Q: The target is an antibiotic biosynthesis monooxygenase family protein from Roseivirga.

Target sequence: MSKEHIKEIVIYRIKPQRSKDFMEKGLPELRQIAKGFTGMVSHTTHQCVGQPELFIDVVEWESLHYAEEAAKQMDAKMKAGEAPNMIDTYEKTEFFNHFKIIH

Starting nanobody, numbered sequentially along the chain: EVQLVESGGGLVQAGGSLRLSCVASGITGILPNMAWYRQPPGNERDWVATIFYSLGSYADSVKGRFTVSRDNAKNTLYLQMNSLEPEDTATYYCWDNKYNIWGQGTLVTVSS

The predicted pose of the binder on its target:
């Protein structure tokens, strides 16, 4: 099995005028949950310069398997109410996928 | 082989409700990003709703009336449609982002 690292890209929008609440309350919830994931190499969150409610998360995983296992855990924790401020401030996901690193 | 199968369509009077189901098979986990689309007779497919983990988002035309949800134990995506209007008449399709696959669709007809 290939053990090539995977980049995960999530582009998403926060509700109008809720970016501060997301950054102060929602994002810490997501990052606390992510600390429990096996195989995460890095996780960065970036705010769009010209559109303050538009964000991108870039996650590097040791393999697609780890990303897939983390997806199960993230879904379960959101359903269990561990990210209430993220849920409250979230508007929509514009893009989500996994990419092989080729350079 | 990953497959998506929709069900729950039918004939309903305006103001009524329906719940659509989309069962995913052939997967080894969850499909965190799935969506519902609809194709009115003689028109293009239009986006209706997306689920991302437990987060739902909606087209303006259906906000407040439709709710997307997922049962991971059954590998099933749902679309609860309330306050249906004749303009909601369409074939409804389930789509998965990971594999970029579509179901075969389920017909919803809303009569006045």
């Amino acid at each position: 099995m290939s053990k090539e690292h995977i980049k995960e890209i999530v582009i998403y929008r926060i509700k109008p005028q809720r970016s501060k609440d997301f950054m102060e309350k929602g994002l810490p919830e997501l990052r606390q949950i992510a600390k429990g994931f096996t195989g995460m190499v890095s996780h960065t969150t970036h705010q769009c310069v010209g559109q303050p409610e538009l964000f991108i998360d870039v996650v590097e995983w040791e393999s697609l398997h780890y990303a897939e296992e983390a997806a199960k855990q993230m879904d379960a924790k959101m359903k269990a109410g561990e990210a209430p401020n993220m849920i409250d401030t979230y508007e929509k996901t514009e893009f989500f996928n996994h990419f092989k690193i080729i350079h | 082989e990953v497959q998506l199968v929709e069900s729950g369509g039918g004939l309903v009077q305006a103001g009524g409700s329906l719940r659509l189901s989309c069962v995913a098979s052939g997967i080894t986990g969850i499909l965190p990003n799935m969506a519902w689309y609809r194709q009115p007779p003689g028109n293009e497919r239009d986006w209706v709703a997306t689920i991302f983990y437990s987060l739902g988002s909606y087209a303006d035309s259906v906000k407040g009336r439709f709710t997307v949800s997922r049962d991971n134990a059954k590998n099933t995506l749902y679309l609860q449609m309330n306050s249906l209007e004749p303009e909601d008449t369409a074939t409804y399709y389930c789509w998965d982002n990971k594999y970029n696959i579509w179901g075969q669709g389920t017909l919803v007809t809303v009569s006045s």

A: Every structure and binding effect discussed here is a computational prediction, not a measurement.

Q: The binder's F52, in CDR2, lies against the target's V10, T93 and F96. What does F52G do?

A: It is predicted to weaken binding greatly. Glycine keeps no lasting contact, the nanobody shifts, and its framework loses salt bridges to the target's E91 and D75. The ring probably anchors the binder on these strands. The starting design remains the template, the best design so far, on which each mutant is built.

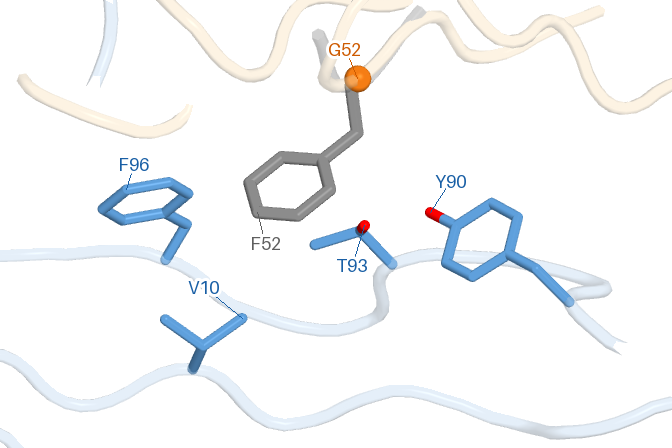
F52G beside the target's V10, T93 and F96, with the old side chain in gray, the new one in orange and target residues in blue. The close-ups each come from a single predicted structure, whose polar contacts are dashed; the text follows the consensus of the predictions, so the two can differ.

Q: S54 in CDR2 hydrogen-bonds to the target's D75 and touches M78. How does S54H fare?

A: This mutant is predicted to bind more tightly and becomes the template. Histidine keeps the hydrogen bond and rests against the target's D75 and K79, although the binder's R70 lets go of both. A polar ring may cover more of this charged helix surface than serine can.

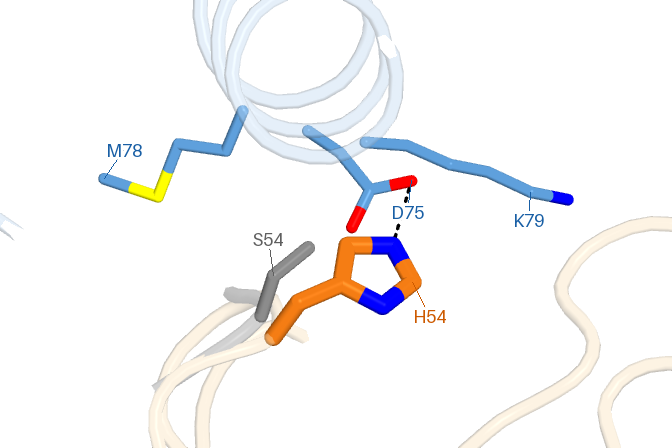
S54H with the target's D75, M78 and K79.

Q: In CDR1, P32 sits against the target's F96. What about P32S?

A: It is expected to hurt. Serine only grazes F96, and a small polar side chain is probably a poor partner for that aromatic ring. Proline stays.

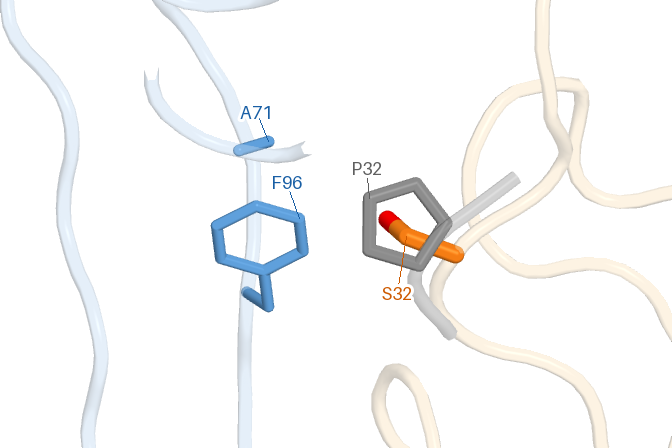
P32S near the target's A71 and F96.

Q: I30 in CDR1 touches the target's A71, K72 and D75, while N33 touches F96. What comes of I30F+N33H?

A: Predicted binding is about the same. F30 meets the same helix residues, and H33 extends to the target's T93 and F95 as well as F96. The mutations could each be neutral or could cancel out, and neither is kept.

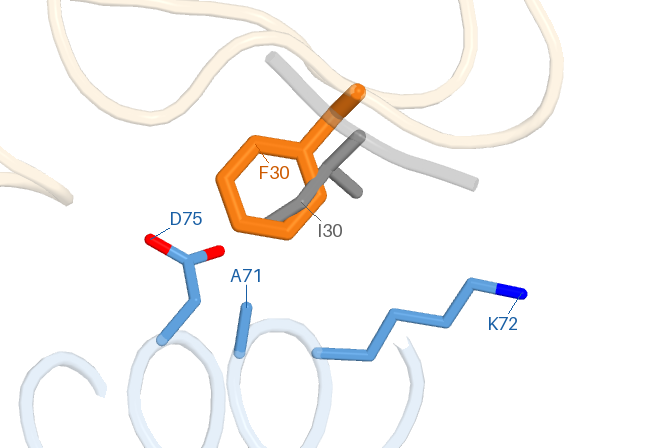
I30F against the target's A71, K72 and D75.

Q: Back at P32, with its contact to the target's F96, what does P32I do?

A: The modelled interaction gets stronger, and I32 joins the template. It touches both F96 and the target's A71, which the binder's I30 gives up, and the binder's R70 regains its salt bridge to D75. Taken with the serine result, this suggests a hydrophobic space between strand and helix that isoleucine fills better.

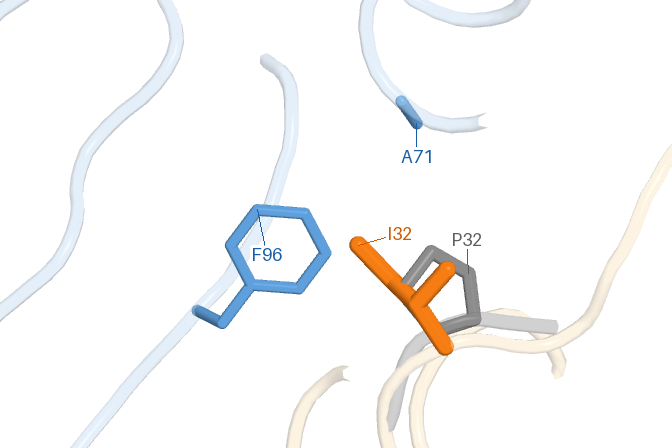
P32I with the target's A71 and F96.

Q: The binder's N97, in CDR3, hydrogen-bonds to the backbone of the target's F96. And N97K?

A: Little change in binding is predicted, so asparagine stays. Lysine loses that bond and just brushes the target's T93. Other contacts rearrange, including a new hydrogen bond from the binder's K98 backbone to the target's N97, which may compensate.

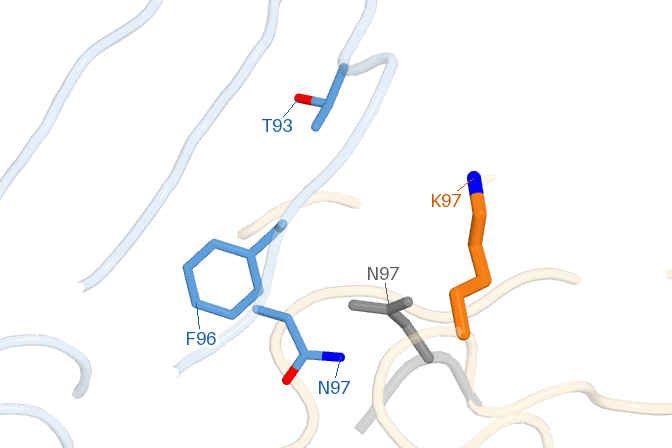
N97K near the target's T93, F96 and N97.

Q: L55 in CDR2 nestles among the target's M78, M86, I87 and Y90. What happens with L55V?

A: The mutant is predicted to bind more weakly and is set aside. Of those residues, valine retains only Y90. It is hydrophobic like leucine, but apparently too short to reach into the patch.

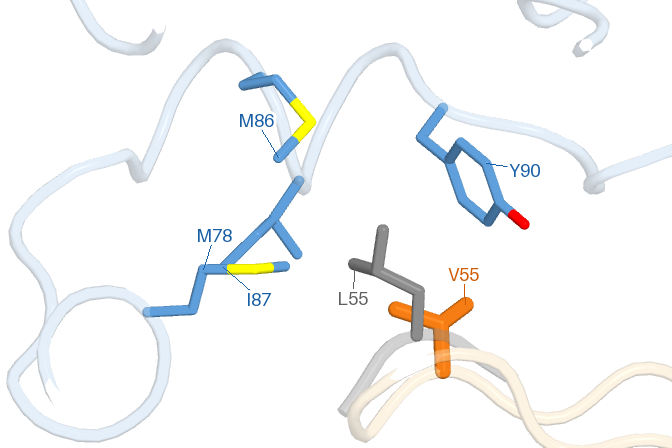
L55V facing the target's M78, M86, I87 and Y90.

Q: G29 in CDR1 scarcely reaches the target's K72. What does G29N bring?

A: The modelled interaction is essentially unchanged, and glycine stays. Asparagine touches the target's E68 and hydrogen-bonds to it, but a bond at the rim may only replace one to water.

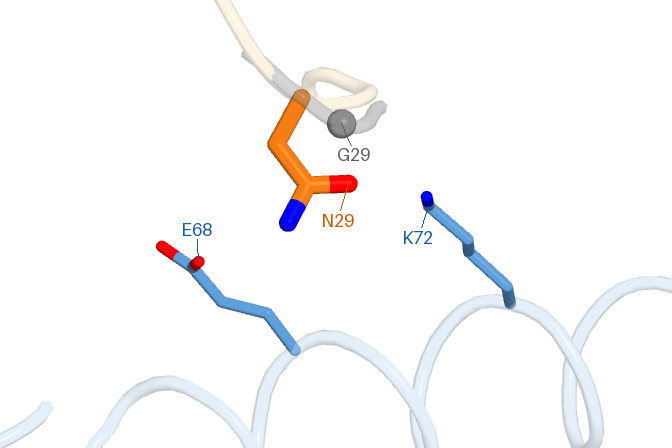
G29N with the target's E68 and K72.

Q: K98 in CDR3 forms a salt bridge with the target's E68. How does K98Y compare?

A: It is expected neither to help nor to hurt, so the template keeps lysine. Tyrosine lies along the target's F96, N97 and H98, hydrogen-bonding to N97 through the backbone and also to H98. Those gains may be offset by the loss of the E68 salt bridge and of several binder contacts with D75.

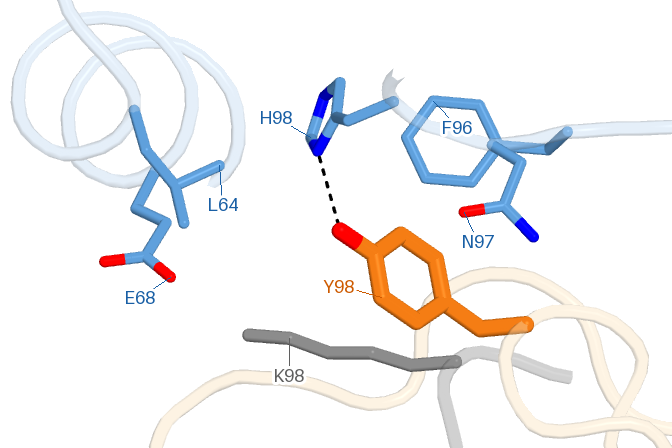
K98Y among the target's E68, F96, N97 and H98.

Q: In the current template, CDR1's N33 makes only glancing contact with the target's F96. What about N33L?

A: That is predicted to strengthen binding, and L33 is carried forward. Leucine settles against the target's T93, F95 and F96, while the binder's S57 and K98 gain hydrogen bonds involving the backbone. A nonpolar side chain probably suits this aromatic stretch better than an amide does.

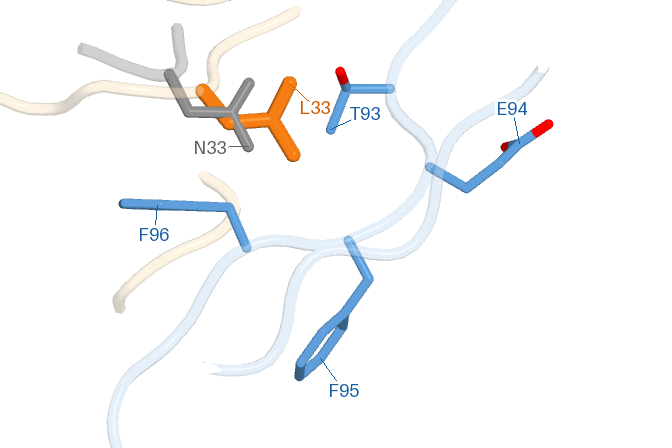
N33L against the target's T93, F95 and F96.

Q: L33 now touches the target's T93, F95 and F96, and F52 touches Y90, T93 and F96. What does L33N+F52H do?

A: The modelled interaction gets much weaker, and the template stands. N33 keeps only F96, H52 loses Y90, and the hydrogen bonds just gained by the binder's S57 and K98 disappear. Undoing L33 probably costs something, and the smaller, more polar ring at 52 may add to that, but the shares are uncertain.

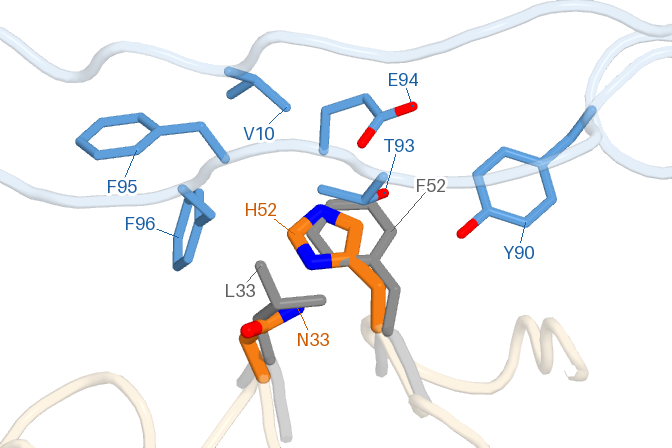
L33N+F52H with the target's Y90, T93, F95 and F96.

Q: And L33F, where leucine meets the target's T93, F95 and F96?

A: It is predicted to bind about as well as the template, which keeps leucine. Phenylalanine touches the same residues, so there seems to be room for a nonpolar ring but no advantage in it.

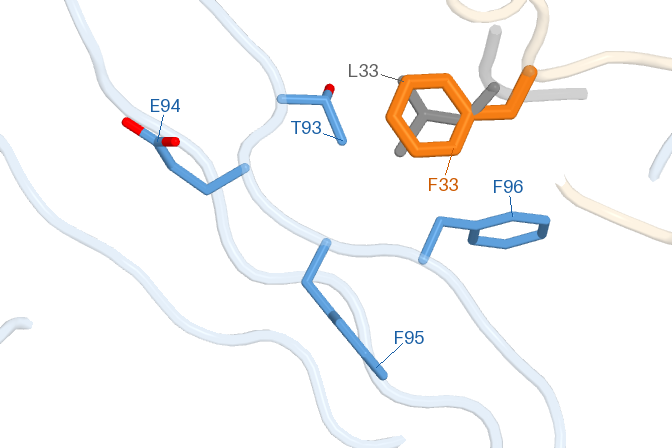
L33F against the target's T93, F95 and F96.

Q: Y53 in CDR2 lies along the target's helix at A71, M74, D75 and M78. How does Y53L fare?

A: Predicted binding hardly moves, and tyrosine stays. Leucine gives up M78 but holds the others, suggesting that hydrophobic bulk can do this job without a ring or hydroxyl.

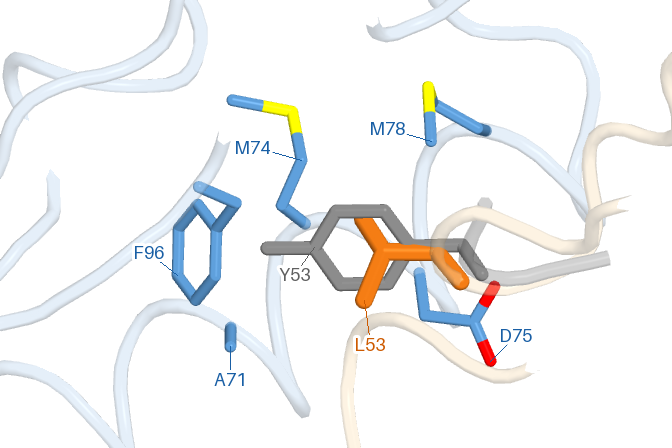
Y53L beside the target's A71, M74, D75 and M78.

Q: F52 rests on the target's Y90, T93 and F96, and the K98 backbone hydrogen-bonds to the target's N97. What comes of F52Y+K98Y?

A: The pair is expected to help, and both mutations enter the template. Y52 touches the target's V10, Y90 and T93. Y98 keeps the backbone bond, adds a hydrogen bond to the target's H98 and lies along F96 to H98, so the rings may together cover more of the sheet. K98Y alone was neutral on an earlier template, but F52Y is never seen alone, so neither can take the credit.

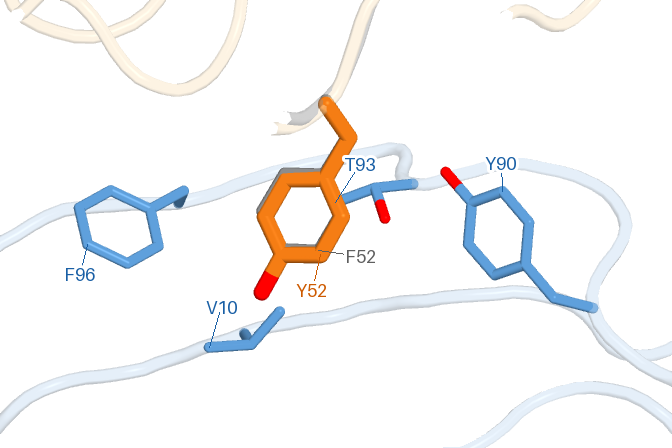
F52Y with the target's V10, Y90, T93 and F96.

Q: With Y52 against the target's V10, Y90 and T93, what does Y52V do?

A: This mutant is predicted to bind far more weakly and is dropped. Valine still touches Y90 and T93 and picks up F96, but misses V10, and the binder's Y98 loses the target's F96. As with glycine, the likely problem is the space left by removing a large ring.

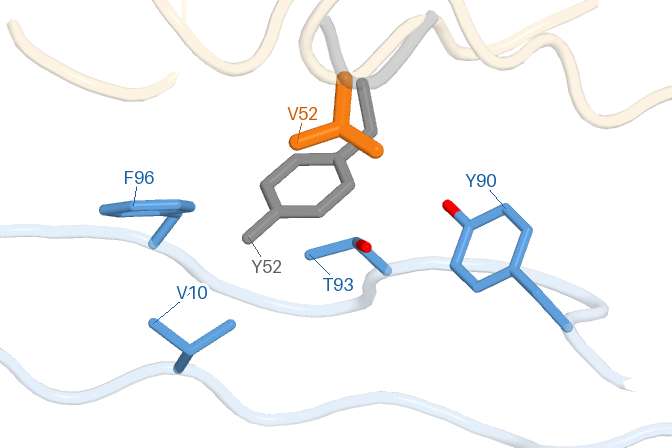
Y52V among the target's V10, Y90, T93 and F96.

Q: L55 now contacts the target's I87 and Y90. What about L55Y?

A: It is predicted to weaken binding, so leucine stays. Tyrosine keeps both contacts and adds the target's M78, which leaves the loss unexplained by contacts alone. Its rigid ring or polar tip may fit this hydrophobic patch poorly.

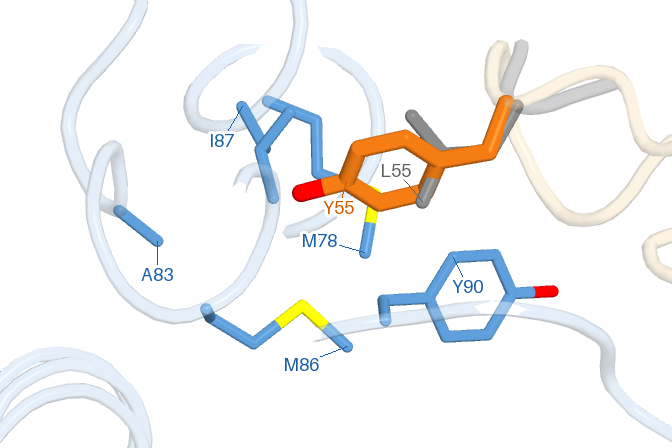
L55Y with the target's M78, I87 and Y90.

Q: How does L33Y fare at the site touching the target's T93, F95 and F96?

A: It is expected to hurt badly and is not kept. Tyrosine stays against F95 and F96, but trades its packing on T93 for a hydrogen bond to that residue's backbone. Since phenylalanine was tolerated on the previous template, the hydroxyl is the suspect, perhaps crowding the site or costing more to bury than its bond repays.

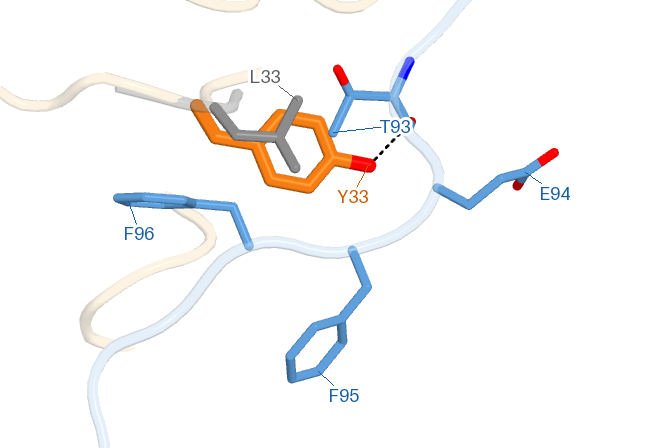
L33Y against the target's T93, F95 and F96.

Q: What does L55G do, given leucine's contacts with the target's I87 and Y90?

A: The modelled interaction gets far weaker, and the template is unchanged. Glycine has no stable contact, the binder's Y52 loses the target's V10, and S57 loses its bond to the target's E91 backbone. Leucine probably both fills the patch and steadies CDR2.

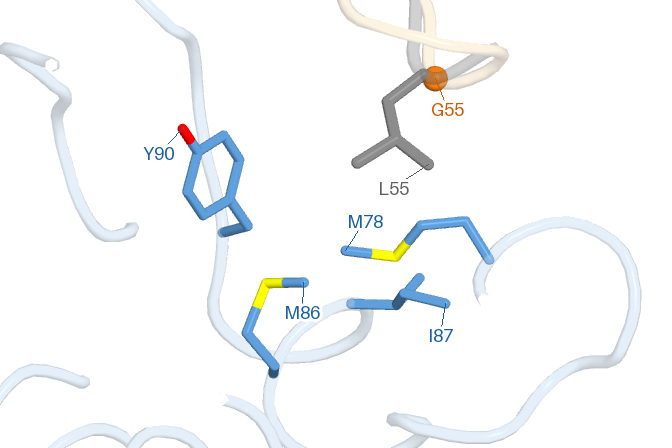
L55G facing the target's M78, M86, I87 and Y90.

Q: The binder's Y98 lies along the target's F96, N97 and H98, with hydrogen bonds to the latter two. And Y98W?

A: Weaker binding is predicted, so tyrosine stays. Tryptophan touches the target's L64 and H98 but makes neither hydrogen bond. The bulkier ring seems unable to sit along the strand in the same way.

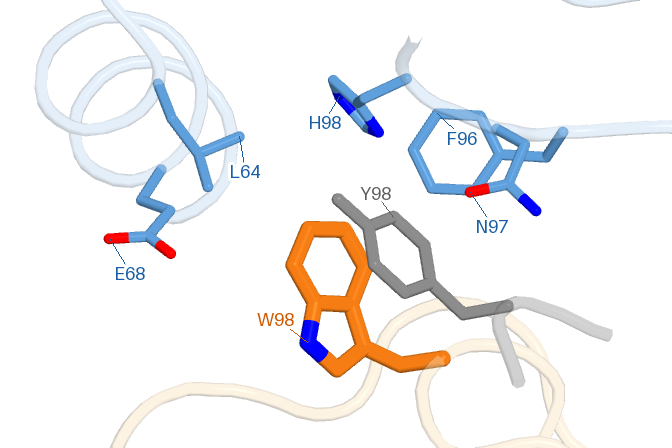
Y98W with the target's L64, F96, N97 and H98.

Q: Which design is best overall?

A: The one carrying P32I+N33L+F52Y+S54H+K98Y. It is predicted to bind much more tightly than the starting nanobody, and its interface is modelled with confidence.

Its sequence: EVQLVESGGGLVQAGGSLRLSCVASGITGILILMAWYRQPPGNERDWVATIYYHLGSYADSVKGRFTVSRDNAKNTLYLQMNSLEPEDTATYYCWDNYYNIWGQGTLVTVSS

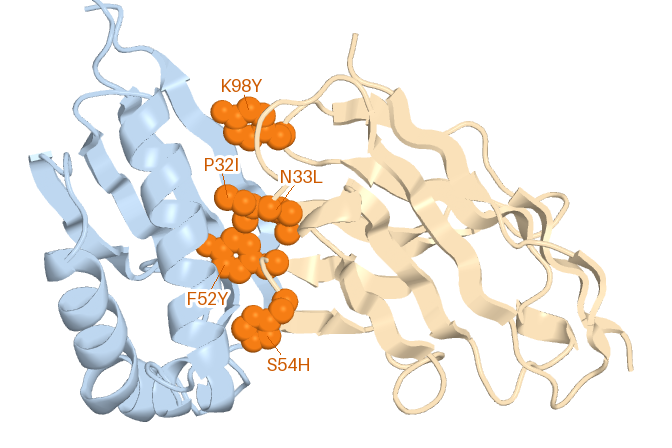
The whole final complex, with the target in pale blue, the binder in pale orange and side chains that differ from the start as orange spheres.

Q: What does this target want from a binder?

A: The predictions favor well-fitted, mostly hydrophobic side chains across its strands and neighboring helices. Binder position 52 needs a large aromatic ring, phenylalanine or tyrosine, over the target's V10, Y90 and T93. Position 33 favors leucine or phenylalanine against T93, F95 and F96, position 32 isoleucine between A71 and F96, and position 55 leucine against I87 and Y90.

On the helix, binder position 53 accepts tyrosine or leucine, and histidine at 54 is favored near the target's M78 and K79. Tyrosine at 98, kept together with Y52, follows the target's strand from F96 to H98.

The predictions argue against shrinking binder positions 52 or 55, and against serine at 32, tyrosine at 33 or 55, and tryptophan at 98. Extra contacts or hydrogen bonds do not by themselves bring tighter predicted binding, and the size and polarity of each side chain appear to matter more.